Substitutions in a minibinder against Brucella NrdI

The target was NrdI from Brucella melitensis biotype 2, a flavodoxin-like protein. Its site combined a largely hydrophobic helical surface with a glycine-rich loop, and the 89-residue binder met it mainly through helices 3 and 4. Every structure and binding effect here was computed, not measured.

Target sequence: MSLIVYFSSRSGNTHRFVERLGVRSSRIPLEASGALQVREPFVLVTPTYGGGSTKGAVPNPVIRFLNDADNRALIRGVIAAGNSNFGEAFCIAGNIISAKCGVPYLYRFELLGTAEDVGNVRNGMEQFWTRQTQA

Starting binder: GEEEVAREKAQAKRDFEEILKKIIEILGKDDPITKKFKKKSKEALIYMPPVILKYFIAQFRKAVKAKSREMIKNATDDMALIVDFLRTP

In silico complex, binder last:
């Protein structure tokens, strides 16, 4: 069984992408008071911030979520959204989380993602979880 | 391999040293932001893979080109947060 855990800002781009995937998901709250606890393996979908005067490369709610060791023990992969206008900053959150958690950086896409991105992620998730349960 | 990572980290060290000189010119040696940058860039060289070091070097280059205290502070605070995130198990 696959679970997507995701963060999405007020723009809702990542939320719309996850809705289009049509898979079971849990949303990381914006505020620390609404901390999310996960009890099963998951793949994380996160936007990247960066490129100039924007907020930090990894959204603070995602950092808080992954600083909980129980949540961190259950992450199995990361998918990052970004903006190609950021150049070197494109989807750097995926690199940071992969390095921190020791998990594969599975996919990256721009903004809302295309229909092809949705199809690729849905198909890839199914195959990824099949390999995880057989191991 | 290990040799390429060492080469890239040596280059990043030189880049951070050059950025530090520019931050000192803009803010002064004793500014708390300057001190934080100096400490955290040394930690970043230990804990960050080269792709993440290159990301932060690019952010700092933009900030010093703009001569903006706020941009330098934001990049320094972000680098510090990511270093601390990466260094804890």

Trial 1 combined F85V and L86M in binder helix 4. F85 lay against target I63, L66, I96 and K100, its backbone hydrogen-bonding to K100, while L86 touched target A99 and K100. With both in place, predicted binding was far worse. No reliable pose emerged, and neither substitution could be blamed individually.

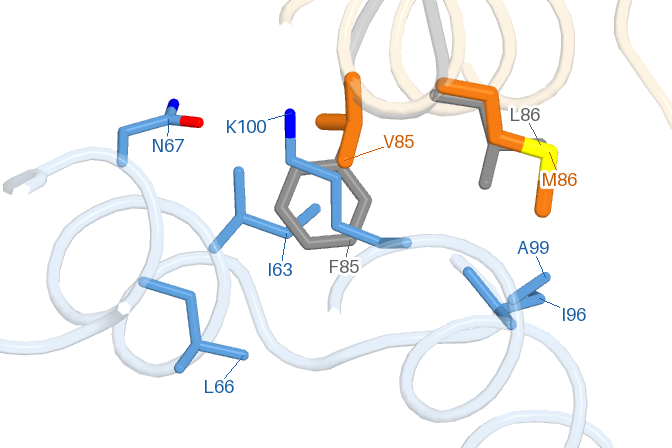
F85V and L86M overlaid on the earlier pose near target I63, I96 and K100, with old side chains gray, new ones orange and target residues blue. Dashes in these pictures mark polar contacts in a single prediction; a bond that most other predictions lack is treated as absent in the text.

Trial 2 paired N74D with L81F, also in helix 4. N74 grazed target S53, and L81 rested on target I63. The prediction was that the pair weakened binding greatly. The binder could not be placed with confidence; the added charge, the added bulk or both may have interfered.

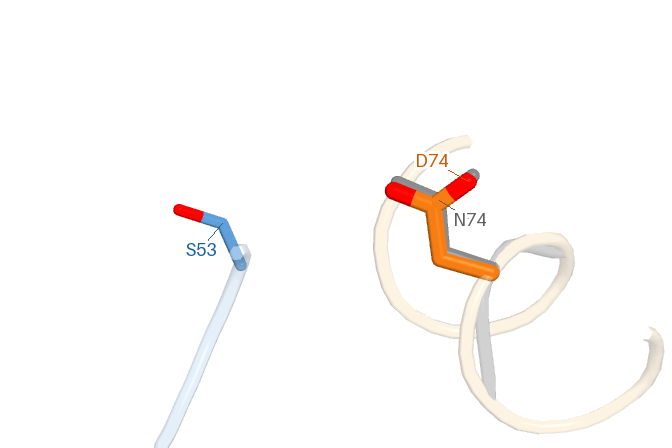
N74D overlaid on the earlier pose beside target S53.

Trial 3 made F85V alone, removing the ring from among target I63, L66, I96 and K100. Computed affinity fell sharply. No dependable pose remained, so this substitution sufficed without L86M. Valine was probably too short to cover the patch, and it also favors helices less.

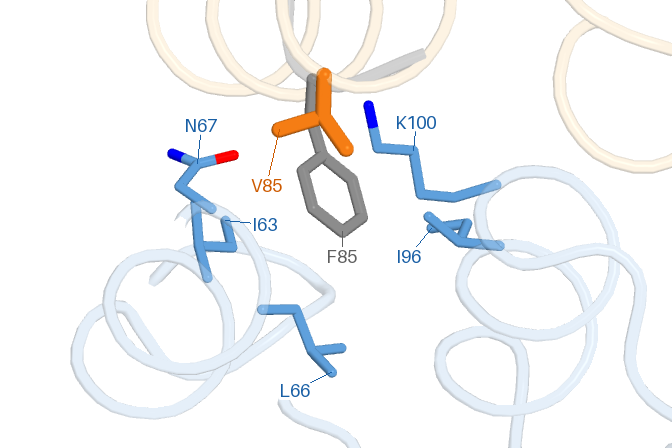
F85V overlaid on the earlier pose near target I63, L66, I96 and K100.

Trial 4, F85Y, added a hydroxyl to the same ring in the same patch. The predicted verdict was severe impairment. There was no trustworthy pose to inspect, but the hydroxyl may have been crowded or buried without a partner. Together with valine, this suggested a need for both the size and the nonpolar tip of phenylalanine.

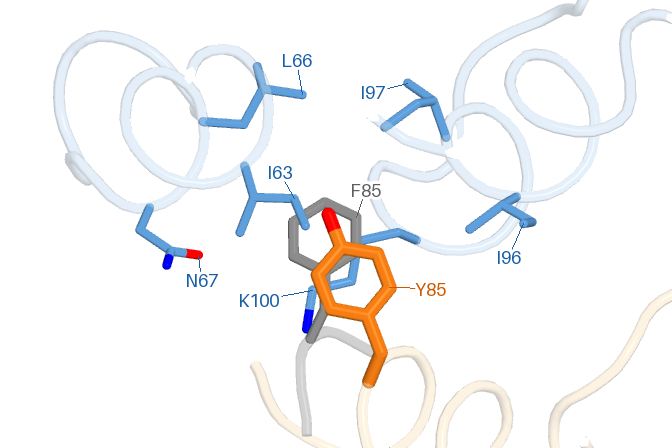
F85Y with target I63, L66, N67, I96, I97 and K100.

Trial 5 combined I52W in helix 3 with I82M in helix 4. Both isoleucines touched target I96, and I82 also met target V58. All told, the variant was expected to bind far more weakly. Its placement was uncertain. Tryptophan may have overfilled the space, though its effect was not separated from methionine's.

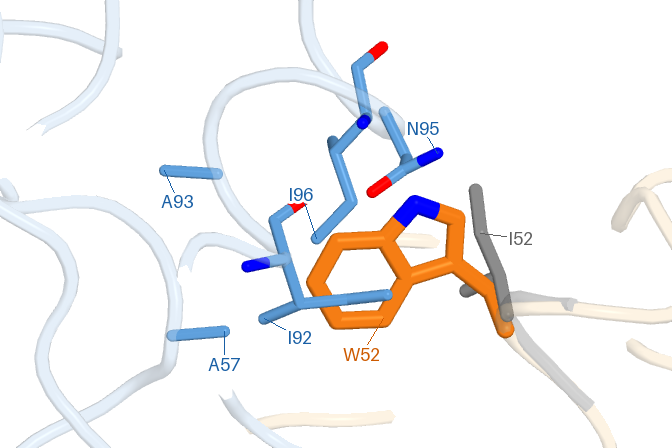
I52W overlaid on the earlier pose near target I92, N95 and I96.

Trial 6 made Y55I in helix 3, where the tyrosine nestled against target A57, A89 and I92. With isoleucine in place, modelled binding was much poorer. No convincing pose was found, perhaps because a short, branched side chain could not span those residues as the ring had.

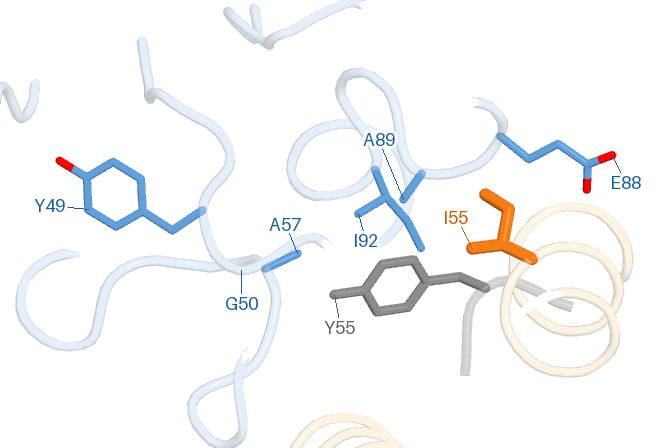
Y55I with target A57, A89 and I92.

Trial 7 paired K42E in helix 2 with P89E at the binder's C terminus. K42 had no lasting target contact, and the P89 backbone hydrogen-bonded to target R72. The pair was predicted to strengthen binding, and it replaced the start as the best design so far. E89 kept the backbone bond and E42 found no steady partner, so the contacts did not explain the gain.

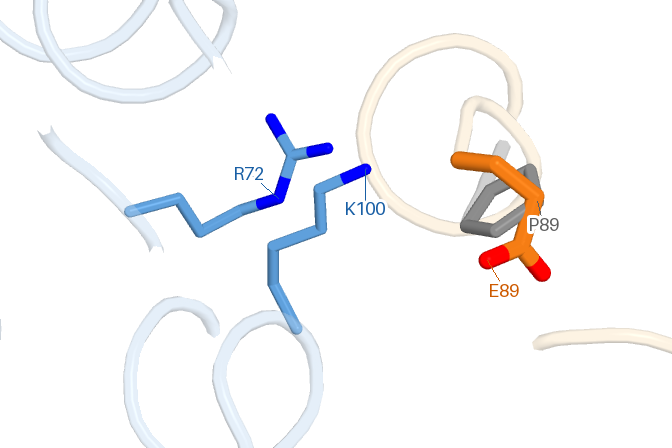
P89E with target R72 and K100.

Trial 8 added K40A, at another helix 2 lysine without a persistent target contact. Computed affinity rose, and the substitution was carried forward. A40 also stayed off the target, but binder A58 now touched target E88. The benefit was presumably indirect, since alanine favors helices and would ease repulsion in this lysine-rich stretch.

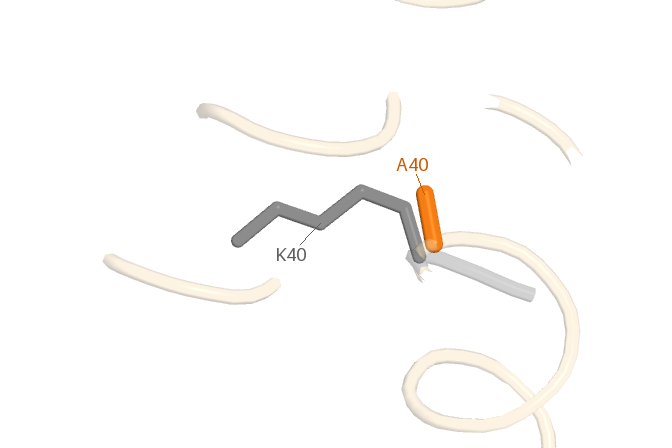
K40A, with no target residue near enough to draw.

Trial 9 combined P49W and Q59N. P49, in the loop before helix 3, sat on target A99, while Q59, within that helix, brushed target G51, G52, E88 and A89. The modelled verdict was a large loss of binding. No pose was credible. Replacing a rigid proline with a bulky ring may have disturbed the loop, but Q59N could also have contributed.

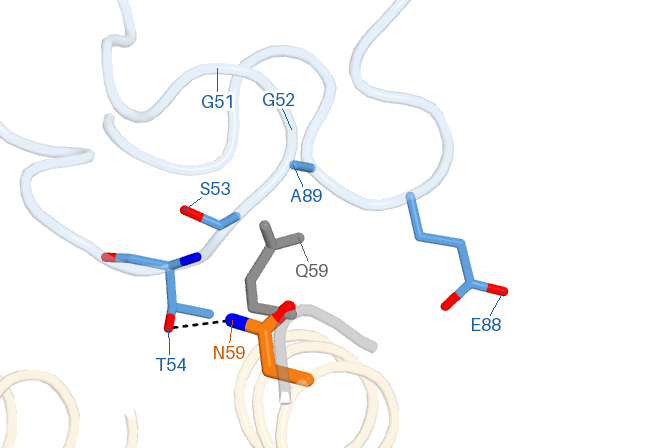
Q59N with target G51, G52, E88 and A89.

Trial 10 made Q59V and E89P, restoring the terminal proline. Q59 had those same glancing contacts, and the E89 backbone bonded to target R72. Overall, the variant was predicted to bind more strongly and became the best design so far. P89 kept the bond, V59 packed against target G51, and binder Y55 gained a hydrogen bond to that glycine's backbone, although binder A58 left target E88. A compact valine plausibly let the target loop settle closer, but neither substitution was tested alone.

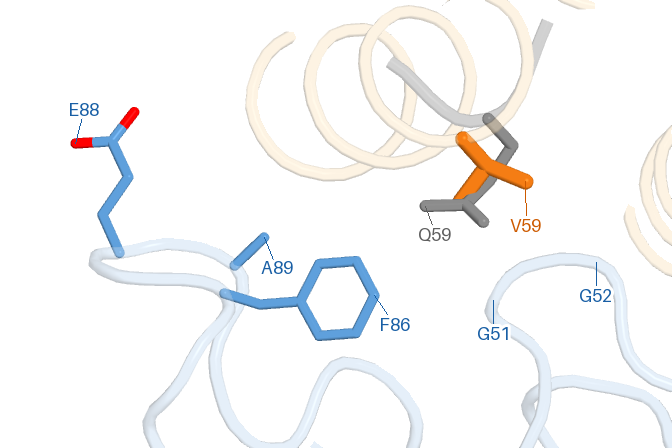
Q59V with target G51, G52, F86, E88 and A89.

Trial 11 paired I52G with K62H in helix 3. I52 now lay against target N95 and I96, while K62 only skimmed target G51. With both in place, expected binding was far worse. The complex had no reliable arrangement. Glycine would remove packing and loosen the helix, making it the likelier cause, though unproven.

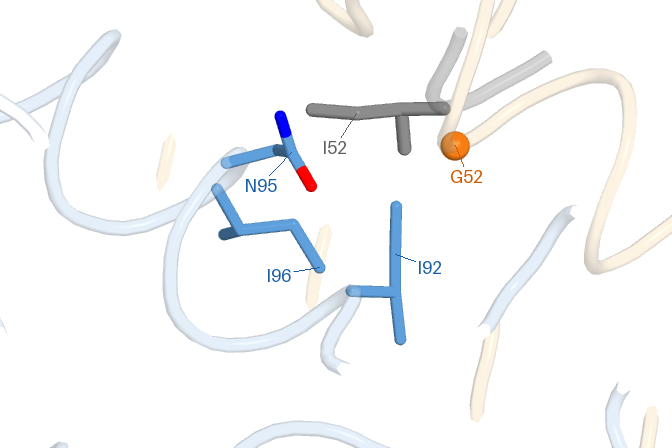
I52G with target I92, N95 and I96.

Trial 12 combined S68D and N74D. S68, in a binder loop, made no regular target contact, whereas N74 by now packed against target G52, S53 and T54 and hydrogen-bonded to the G52 and S53 backbone. The prediction was weaker binding. D68 stayed free, D74 merely grazed target T54, and the Y55 bond and V59 packing to target G51 disappeared. Aspartate lacks asparagine's amide donor, which may have released the target loop.

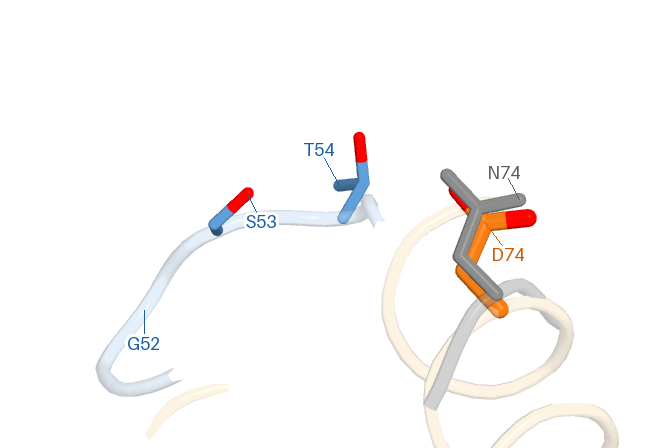
N74D with target G52, S53 and T54.

Trial 13 made Y55L. The tyrosine bonded to the target G51 backbone and lay against target A57, F86, A89 and I92. Modelled affinity dropped steeply. Leucine touched target E88, A89 and I92 but made no hydrogen bond. Binder F56, D78 and F85 gained packing on target I92, A57 and N67 respectively, while binder V51 lost target N95 and binder N74 lost target T54. As with isoleucine, an aliphatic side chain apparently could not replace the ring and its hydroxyl.

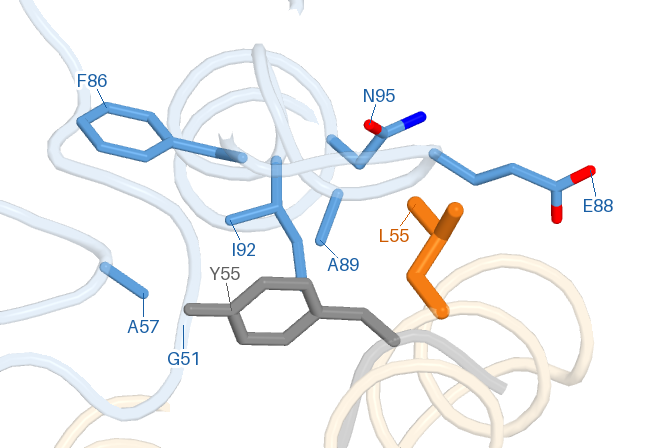
Y55L with target G51, A57, F86, E88, A89 and I92.

Trial 14 paired M71Q with L86W in helix 4. M71 lightly touched target G52, and L86 rested on target A99 and K100. The computed verdict was heavy impairment, with no dependable pose. Tryptophan may have been too large there, although position 86 was never changed alone.

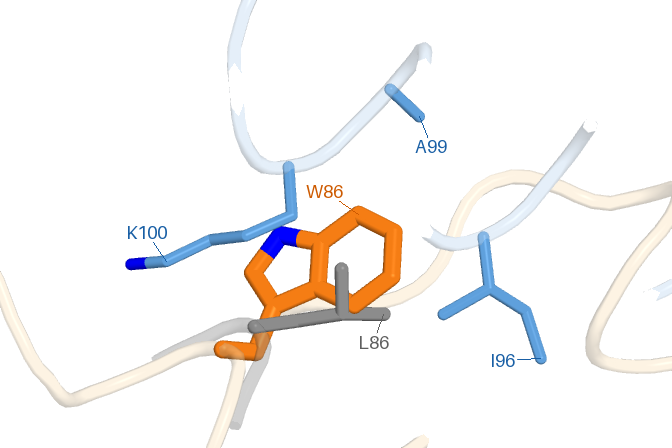
L86W with target I96, A99 and K100.

Trial 15 introduced V51H and I52H in helix 3. Both original residues touched target N95, and I52 also met target I96. All told, the variant was expected to bind much more weakly. It could not be positioned reliably. Polar rings probably suited this surface poorly, consistent with position 52 needing a medium-sized hydrophobic residue, though V51H may have shared the blame.

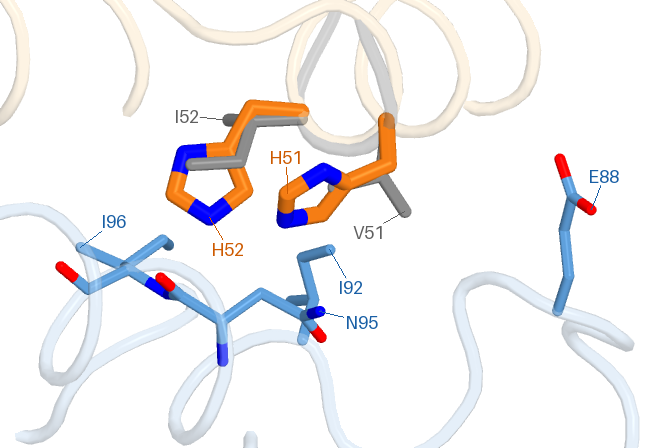
V51H and I52H overlaid on the earlier pose near target I92, N95 and I96.

Trial 16 made N74D alone, at the asparagine that held target G52, S53 and T54. With aspartate in place, predicted binding was worse. D74 only brushed target S53 and T54, and its hydrogen bonds were gone. The loss therefore did not require S68D, and likely reflected the loop backbone's preference for a neutral donor over a carboxylate.

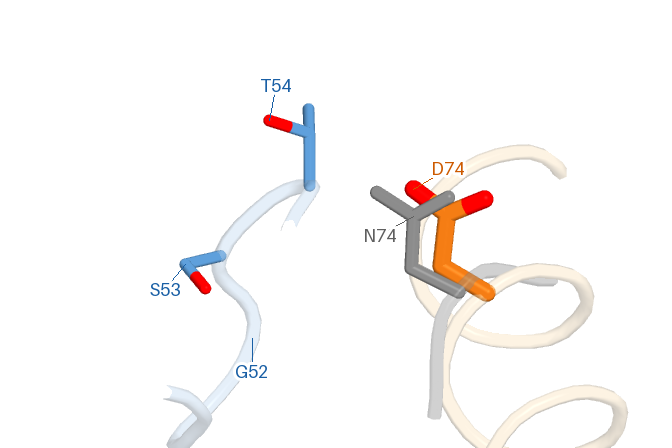
N74D beside target G52, S53 and T54.

The best design overall came from trial 10. It carried K40A, K42E and Q59V, had a confidently modelled interface, and was predicted to bind far better than the start.

Final binder: GEEEVAREKAQAKRDFEEILKKIIEILGKDDPITKKFKKASEEALIYMPPVILKYFIAVFRKAVKAKSREMIKNATDDMALIVDFLRTP

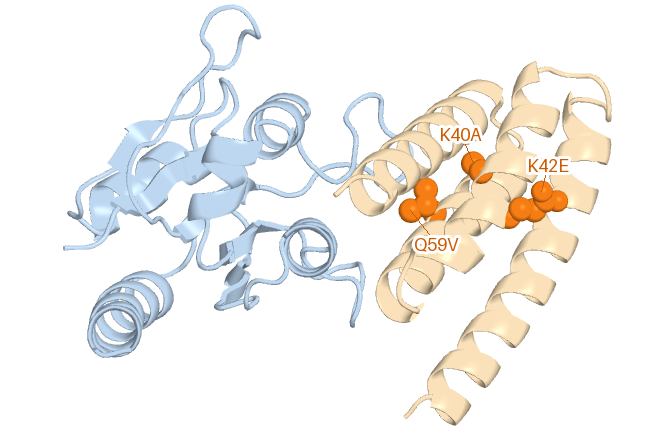
The final complex, with the target pale blue, the binder pale orange and side chains differing from the start as orange spheres.

Against the target's helices, the predictions favored closely fitted hydrophobic side chains. The clearest cases were binder F85, among target I63, L66, I96 and K100, and binder Y55, bridging target I92 and the glycine-rich loop. Binder P49, V51, I52, L81, I82 and L86 completed the packing and seemed best kept nonpolar and moderate in size, though they were only changed in pairs.

Along the target's glycine-rich loop, the predictions favored partners for the backbone, namely the binder's Y55 hydroxyl and N74 amide, with compact V59 nearby. Binder D78 bonded to the target A57 backbone, binder K54 formed a salt bridge with target E88, and the binder's terminal backbone held target K100 and R72, but the worth of these links went untested. Away from the interface, variants with fewer lysines in helix 2 fared better. The predictions argued against shrinking or hydroxylating F85, aliphatic residues at 55, negative charge at 74 and, more tentatively, bulky rings or glycine at the aliphatic packing positions.